Mutations in a minibinder against the ketoreductase domain of 6-methylsalicylic acid synthase

Target, the ketoreductase domain of Aspergillus terreus 6-methylsalicylic acid synthase: STYLITGGLGALGLEVAQFLVEKGARRLILVSRRALPPRREWADILADASSSLAPALETIQALEAQGATVHTLAVDISSPDAAPQLAVAIDSLSLPPVRGVVHAAGVLDSQLVLSATSDSVERVLAPKITGALVLGTVFPPKALDFFMLFSSCGQLLGFPGQASYASGNAFLDAFATSRRHQGDNAVAVQWTSWR

Starting binder, 84 residues: GNPGKPLGPKIFDYKGFEIYAVFLEDENGEYYALIVLVKYDDDGNLVDVYVKLFEVDDFDEDLFEEEAYEYADEAIEKYLEERR

Computed backbone of the complex, before any changes:
């Protein structure tokens, strides 16, 4: 089987990729808005201590050393027209069917920028909500063994923002519940960091 | 943690949209309604997504259904204004 991770070049997505490989996954698709440079350029990028791409490249190389095959797709999942783009891109890879999807796009980037206004909460939530719906279109009910959706979380330590936190979690729970009623193993998960 | 127990979700078709309506209480006892309008074409392709968050005064759990349709109507009105 193949496993797909949105936000796959971000910190959470890379941790999910590592976890899946540790549990036996061998074929991964990492979806991100940005394309990675060609592999011939990776050595120079990794030699540059200031490169923001180094963590993603290092993780991909480590996963490959563990026997995984990692593909990357540059698709902005936050637009409704992304569904046919993603479907075509996946098909072009000629892989075994995708049986697990993890939606991790945008989780950690937004929780500290939320303001008290409903408009700003809407602007942060809309791309994440749209991404979940896009994935639901590309992977209809009963296509997946699991569908995991990470919320923007985690700990809003001492900051206002309760509406955005609760709203995002509530939508993802609703979406997952609807998919479970249609026969999927879908779950919404709040990302947190432990100390 | 999650500050309060969400009520819903209610997922329903209304006025040409698939709608998610979720009501929730924050840690201060304030109520909010998250309304998501989802539009598909006749072939089932996703066409548009519209997200609206409302502050809710005097939420009544016994009137959940009526509240869901009321906030759905308000979200649709705003959608039509913004997509004109």
């Amino acid at each position: 089987s193949t496993y797909l991770i949105t936000g796959g070049l971000g910190a959470l997505g890379l941790e999910v990729a590592q976890f899946l490989v540790e549990k036996g996954a061998r074929r991964l698709i990492l979806v991100s808005r940005r394309a990675l440079p060609p592999r011939r350029e990776w050595a120079d990028i990794l030699a540059d201590a200031s490169s923001s791409l180094a963590p993603a490249l290092e993780t991909i190389q480590a996963l490959e050393a563990q026997g995984a095959t990692v593909h990357t797709l540059a698709v902005d999942i936050s637009s409704p027209d992304a569904a046919p783009q993603l479907a075509v891109a996946i098909d072009s890879l000629s892989l075994p069917p995708v049986r697990g999807v993890v939606h991790a796009a945008g989780v950690l980037d937004s929780q500290l920028v939320l303001s008290a206004t409903s408009d700003s909460v809407e602007r942060v939530l809309a791309p994440k909500i749209t991404g979940a719906l896009v994935l639901g279109t590309v992977f209809p009910p009963k296509a997946l063994d699991f569908f995991m959706l990470f919320s923007s979380c985690g700990q809003l330590l001492g900051f206002p923002g309760q509406a955005s936190y609760a709203s995002g979690n509530a939508f993802l729970d609703a979406f997952a519940t609807s998919r479970r009623h249609q026969g999927d193993n879908a779950v919404a998960v709040q990302w947190t960091s432990w100390r | 943690g999650n500050p309060g127990k969400p009520l819903g979700p209610k997922i329903f078709d209304y006025k040409g949209f698939e709608i998610y309506a979720v009501f929730l209480e924050d840690e201060n006892g304030e109520y909010y309604a998250l309304i998501v309008l989802v539009k598909y074409d006749d072939d089932g392709n996703l066409v548009d997504v519209y997200v609206k968050l409302f502050e809710v005064d005097d939420f009544d759990e016994d009137l959940f259904e009526e509240e869901a349709y009321e906030y759905a109507d308000e979200a649709i009105e705003k959608y039509l204004e913004e997509r004109r």

The site is a mostly helical surface where the target's hydrophobic I129, L133 and F171 lie alongside small residues such as A163, A166, S167 and A170. The binder lays four strands across it. At the edges, binder L46 reaches target P80 from a loop, and binder K52 forms a salt bridge with target E122.

All structures and effects on binding are computed rather than measured. Each mutant is made from the baseline, the best binder so far, and its mutations carry forward only if it becomes the new baseline.

Owing to I to N at position 11 and L to N at position 34, the complex is predicted to weaken. Binder N11, on the first strand, gains a hydrogen bond to target S178. On the third strand, N34 bonds to the backbone of target S167 but loses the leucine's contact with target F171. The new bonds may not repay the lost hydrophobic packing, though neither mutation is tested alone.

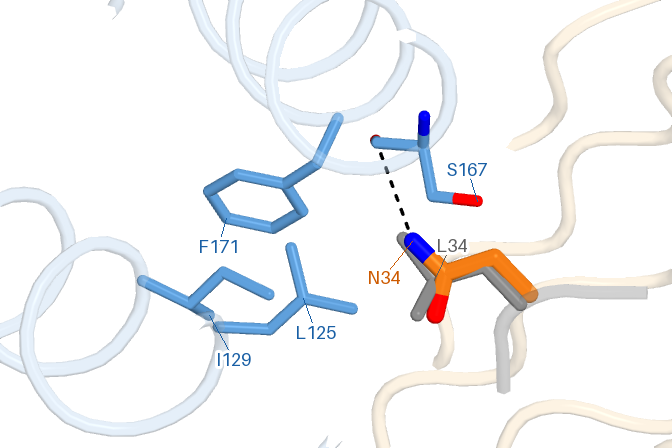
L to N at position 34, with the old side chain in gray, the new one in orange, and target L125, I129, S167 and F171 in blue. Each close-up shows one of several predicted models, with close polar atoms joined by dashes; the text goes by what most predictions agree on, which may be fewer bonds.

There is reason to expect that G to F at position 1 with Y to M at position 32 makes binding weaker. The binder's previously free first residue now rests on target Q162, and M32, on the third strand, keeps the tyrosine's contact with target A163. Binder Y20 loses target F175, but other contacts form, so the cause is unclear.

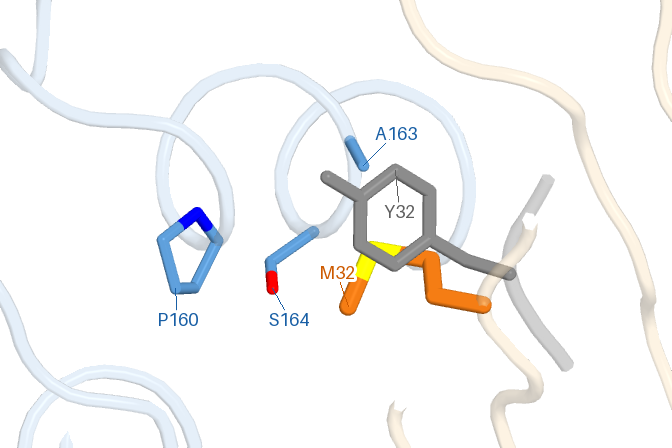
Y to M at position 32, with target P160, A163 and S164.

The binder with G to N at position 1 is predicted to grip the target about as tightly as the baseline. The asparagine hydrogen-bonds to target Y165, where glycine has no lasting partner. A bond at a mobile chain end may gain little over bonding to water.

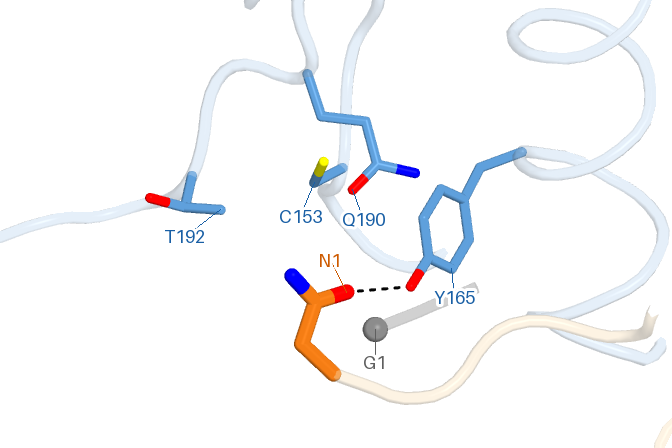
G to N at position 1, with target C153, Y165, Q190 and T192.

With L to Y at position 46, the modelled complex weakens greatly. The leucine sits against target P80, L133 and V134, while the mutant cannot be placed reliably on the target. This nonpolar patch may have no room for a long ring with a polar tip.

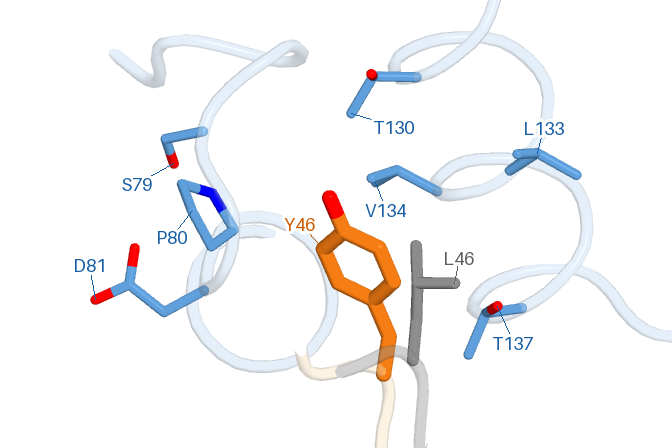
L to Y at position 46, with target residues including P80, L133 and V134.

L to F at position 46 is also expected to make binding much weaker, and again no dependable arrangement of the complex emerges. Phenylalanine lacks tyrosine's hydroxyl, so the shared problem is probably the size or flat shape of the ring where a branched leucine fits.

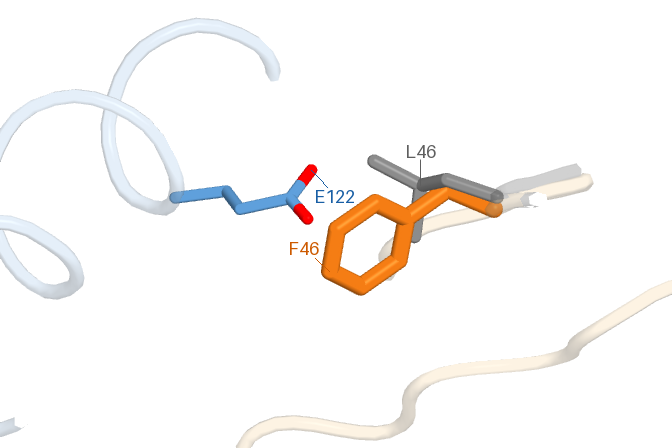
L to F at position 46, with the old binder overlaid on the new pose and target E122 drawn.

The form with P to H at position 3 and Y to F at position 40 holds the target about as tightly in the prediction. Binder P3 only grazes target A166, and histidine finds no steady partner. Binder Y40 brushes target L133 and T137, and phenylalanine brushes only T137. Both positions appear peripheral.

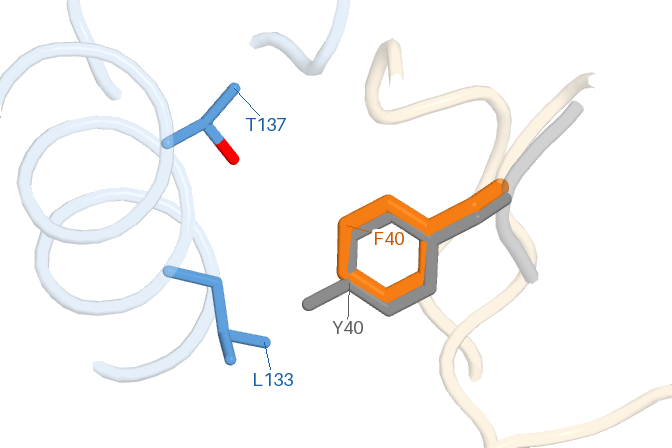
Y to F at position 40, with target L133 and T137.

Owing to N to H at position 28 and V to Q at position 49, the complex is predicted to weaken sharply, and the binder's placement becomes uncertain. Binder N28 is a loop residue with no regular target contact, whereas V49, on the fourth strand, lies against target T130 and L133. A longer, polar side chain at that packed position is the likelier cause, although the two mutations are not separated.

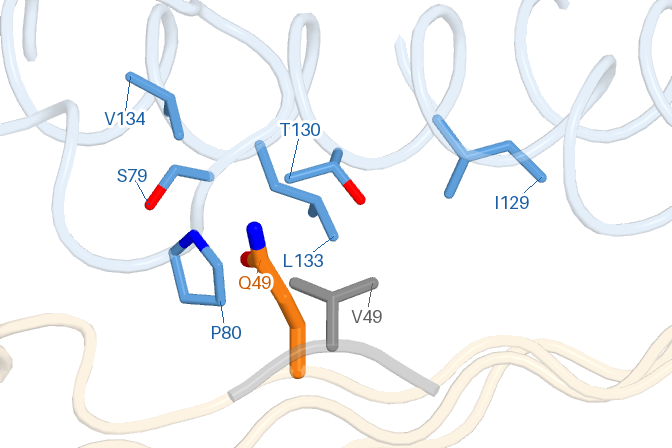
V to Q at position 49, with target residues including T130 and L133.

There is reason to expect that Y to H at position 32 leaves binding about the same. The smaller ring still meets target A163. Binder D26 and E27 gain contact with target F159 while binder Y20 and V22 lose some packing, and these shifts may cancel.

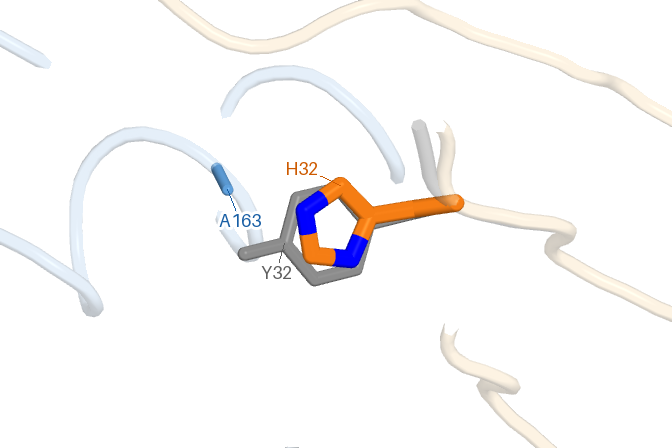
Y to H at position 32, with target A163.

The mutant with V to W at position 22 and Y to V at position 40 has much the same predicted grip. On the second strand, W22 keeps target A170 and adds F171, while V40 gives up the tyrosine's marginal contacts. Binder P9 and Y20 both lose target A174, so the large ring may gain its contact at its neighbours' expense.

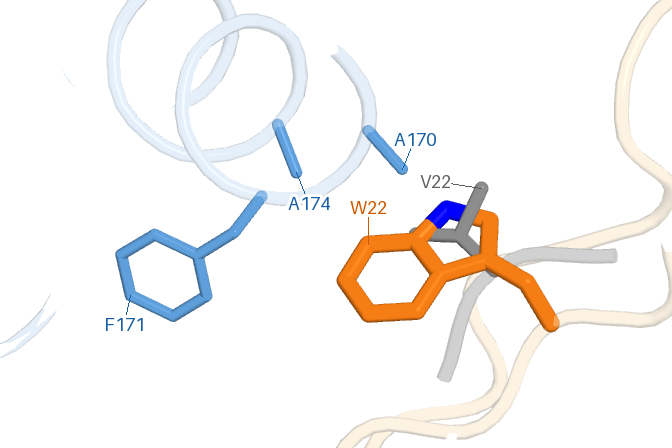
V to W at position 22, with target A170, F171 and A174.

Owing to L to V at position 24, the modelled complex strengthens, and this mutant becomes the baseline. On the second strand, valine covers the same target residues as leucine, A166 and S167, and binder I11 settles against target A174. Valine's branched shape favors strands, and its shorter reach may let the sheet sit closer, though the contacts alone say little about the gain.

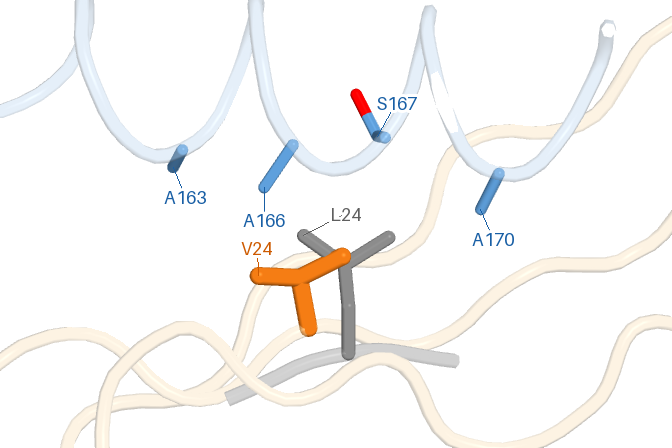
L to V at position 24, with target A163, A166, S167 and A170.

V to I at position 38 is expected to make binding neither stronger nor weaker. Both side chains reach from the third strand to target L133. The extra carbon finds no new partner and seems merely tolerated.

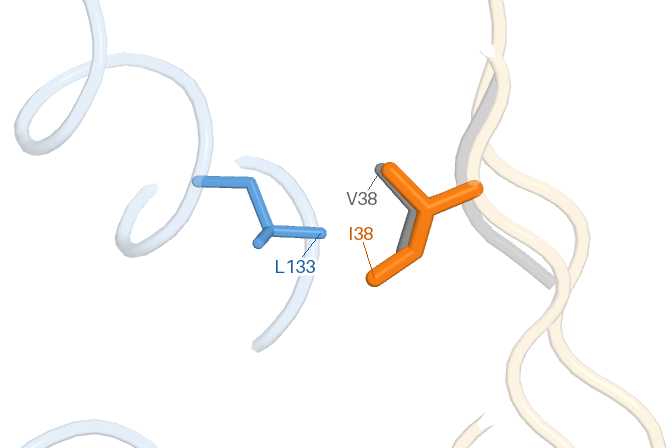
V to I at position 38, with target L133.

The form with P to V at position 6 and L to H at position 34 is predicted to grip far less tightly. Binder P6 rests on target A170, which valine only skims. H34 keeps the leucine's contacts with target L125 and S167 and adds a hydrogen bond to S167. As with asparagine at this position, burying a polar group may cost more than its bond returns, but the mutation at position 6 could share the blame.

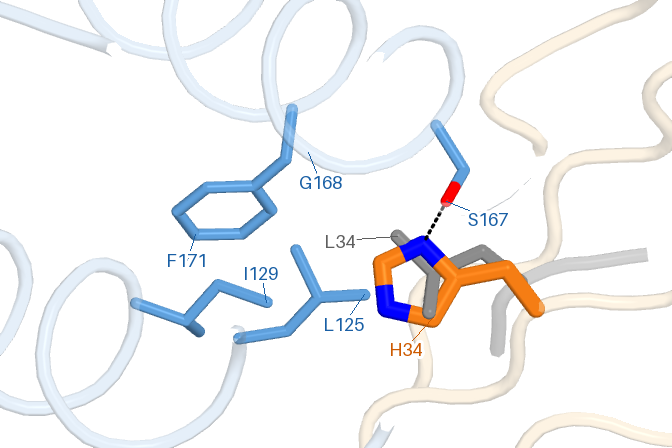
L to H at position 34, with target L125, I129, S167, G168 and F171.

With Y to W at position 20 and L to W at position 53, the computed complex strengthens, and both mutations join the baseline. On the second strand, W20 keeps target F171 and A174 and adds F175. On the fourth, W53 retains the leucine's packing with target V121 and E122 and the backbone hydrogen bond to E122, and extends to target S118, A163, S164 and S167. Its broad ring bridges two helices, plausibly filling space left by their small side chains.

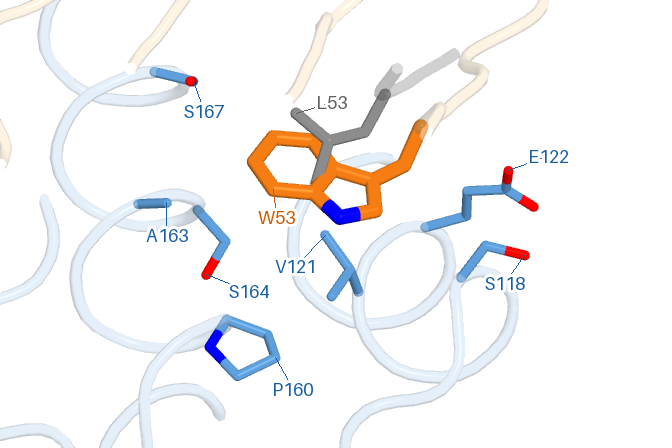
L to W at position 53, with target S118, V121, E122, P160, A163, S164 and S167.

There is reason to expect that V to L at position 38 with D to V at position 48 makes binding much weaker. In the baseline, binder V38 meets target L133, and D48, on the fourth strand, only just reaches target P80. The mutant has no trustworthy docked position to explain the loss. Leucine's different branching or the loss of the aspartate's charge could be responsible.

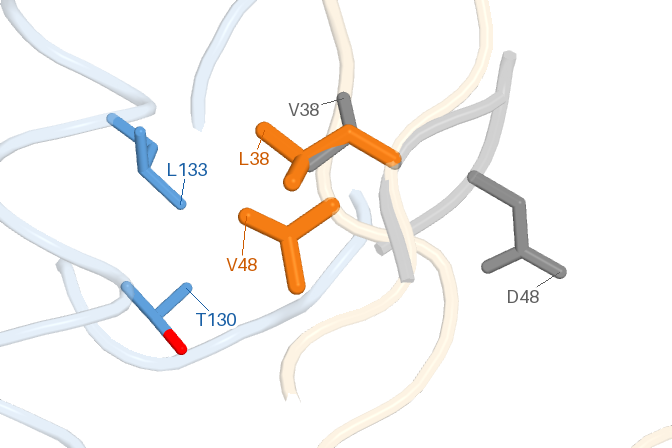
D to V at position 48 and V to L at position 38, with the old binder overlaid on the new pose and target T130 and L133 drawn.

The binder with W to L at position 53 is predicted to hold the target less tightly. The restored leucine keeps the backbone hydrogen bond to target E122 but none of the tryptophan's packing. Because binder W20 stays in place, this reversal isolates position 53 and supports a contribution from the large ring itself.

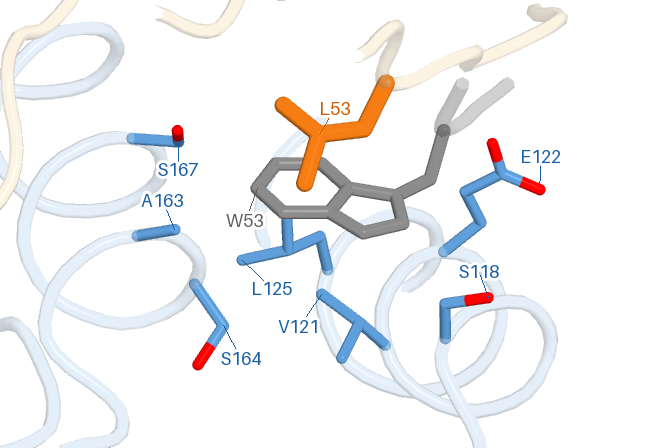
W to L at position 53, with target residues including S118, V121, E122 and S164.

After E to V at position 27, the modelled complex stays about as stable as before. Either side chain touches target F159 from a binder loop, which suggests that the negative charge is dispensable and that a more hydrophobic residue adds little.

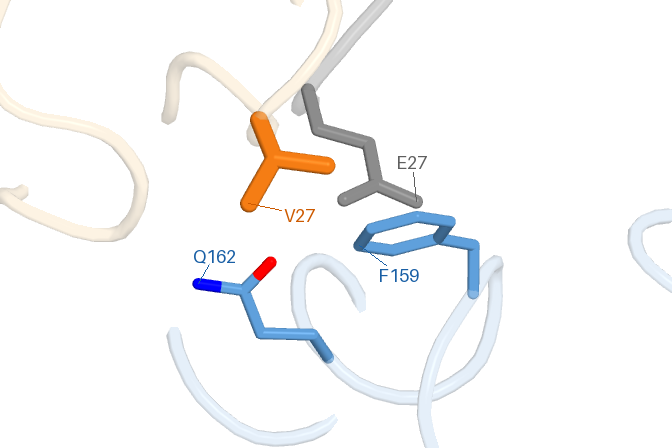
E to V at position 27, with target F159 and Q162.

P to T at position 9 is expected to make binding stronger, and the mutation enters the baseline. Threonine keeps target A174 and gives up A170, while binder V22 gains target F171 and binder V24 gains target A166 and S167. Replacing proline restores a backbone NH and relaxes the first strand's geometry, which may help the neighbouring strand seat itself.

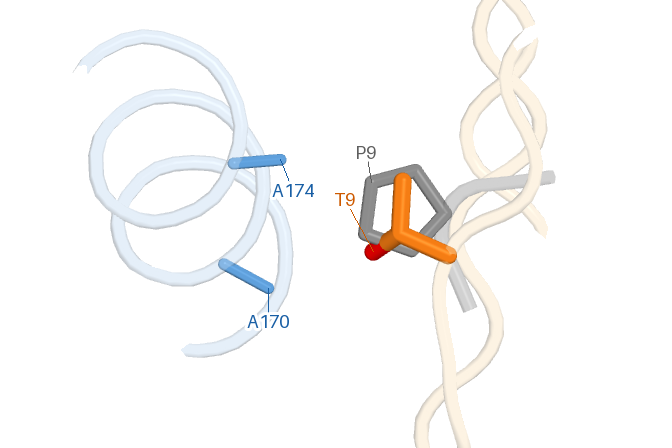
P to T at position 9, with target A170 and A174.

The form with V to M at position 36 has a far looser predicted grip. Methionine reaches from the third strand to the same target residues as valine, I129 and F171. Around it, however, binder T9, V22 and L34 lose target A174, F171 and I129, respectively. A longer side chain at the centre of the interface probably props the sheet away from the helices.

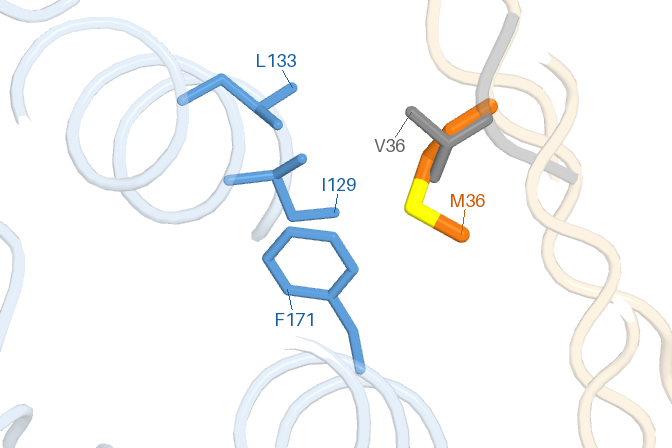
V to M at position 36, with target I129, L133 and F171.

Owing to N to Y at position 2 and W to M at position 20, the complex is predicted to weaken greatly. Binder N2 hardly meets target Q162, whereas tyrosine lies against target A166, N169 and Q190 and hydrogen-bonds to N169 and the backbone of Y165. Binder M20 keeps target F171 and A174 but loses F175. The lost aromatic packing may outweigh the new contacts, or the tyrosine may itself pull the binder out of place.

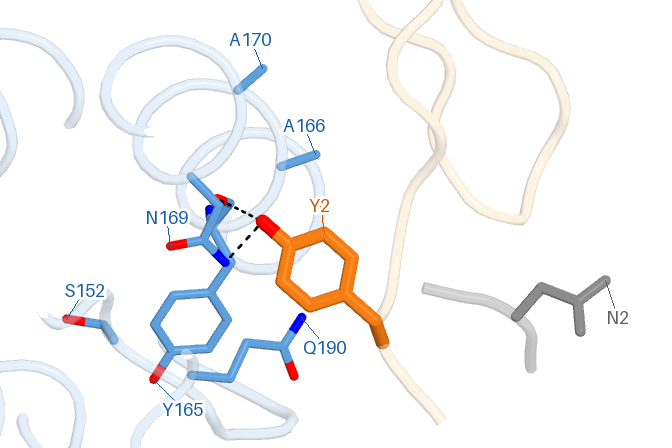
N to Y at position 2, with the old binder overlaid on the new pose and target residues including Y165, A166, N169 and Q190.

The best design carries P to T at position 9, Y to W at position 20, L to V at position 24 and L to W at position 53. It is predicted to bind far better than the starting binder, and its interface is modelled with confidence.

Final binder: GNPGKPLGTKIFDYKGFEIWAVFVEDENGEYYALIVLVKYDDDGNLVDVYVKWFEVDDFDEDLFEEEAYEYADEAIEKYLEERR

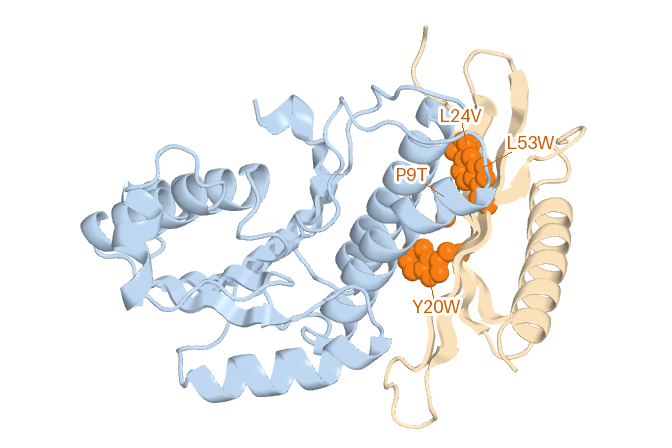
The whole final complex, with the target in pale blue, the binder in pale orange and the side chains that differ from the start as orange spheres.

The predictions favor a sheet with compact hydrophobic side chains in the middle and large aromatic rings at its flanks. Binder L34 and V36 together cover target L125, I129, S167 and F171, while binder V38, L46 and V49 surround target L133. Valine does better than leucine at position 24, and threonine better than proline at position 9. Tryptophan at position 53 has direct support as a bridge between helices. Tryptophan at position 20, against target F171 and F175, looks useful but is tested only alongside other mutations. Binder V51, on target A126 and I129, and the salt bridge from binder K52 persist in the final design without being tested.

The predictions argue against aromatic rings at position 46 and methionine at position 36. Less certainly, because the mutations come in pairs, they also disfavor polar residues at positions 34 and 49, leucine at 38 and methionine at 20. Extra contacts at the binder's N terminus accompany no predicted gain, so a new contact or hydrogen bond seems to count for less than keeping the whole sheet seated on the helices.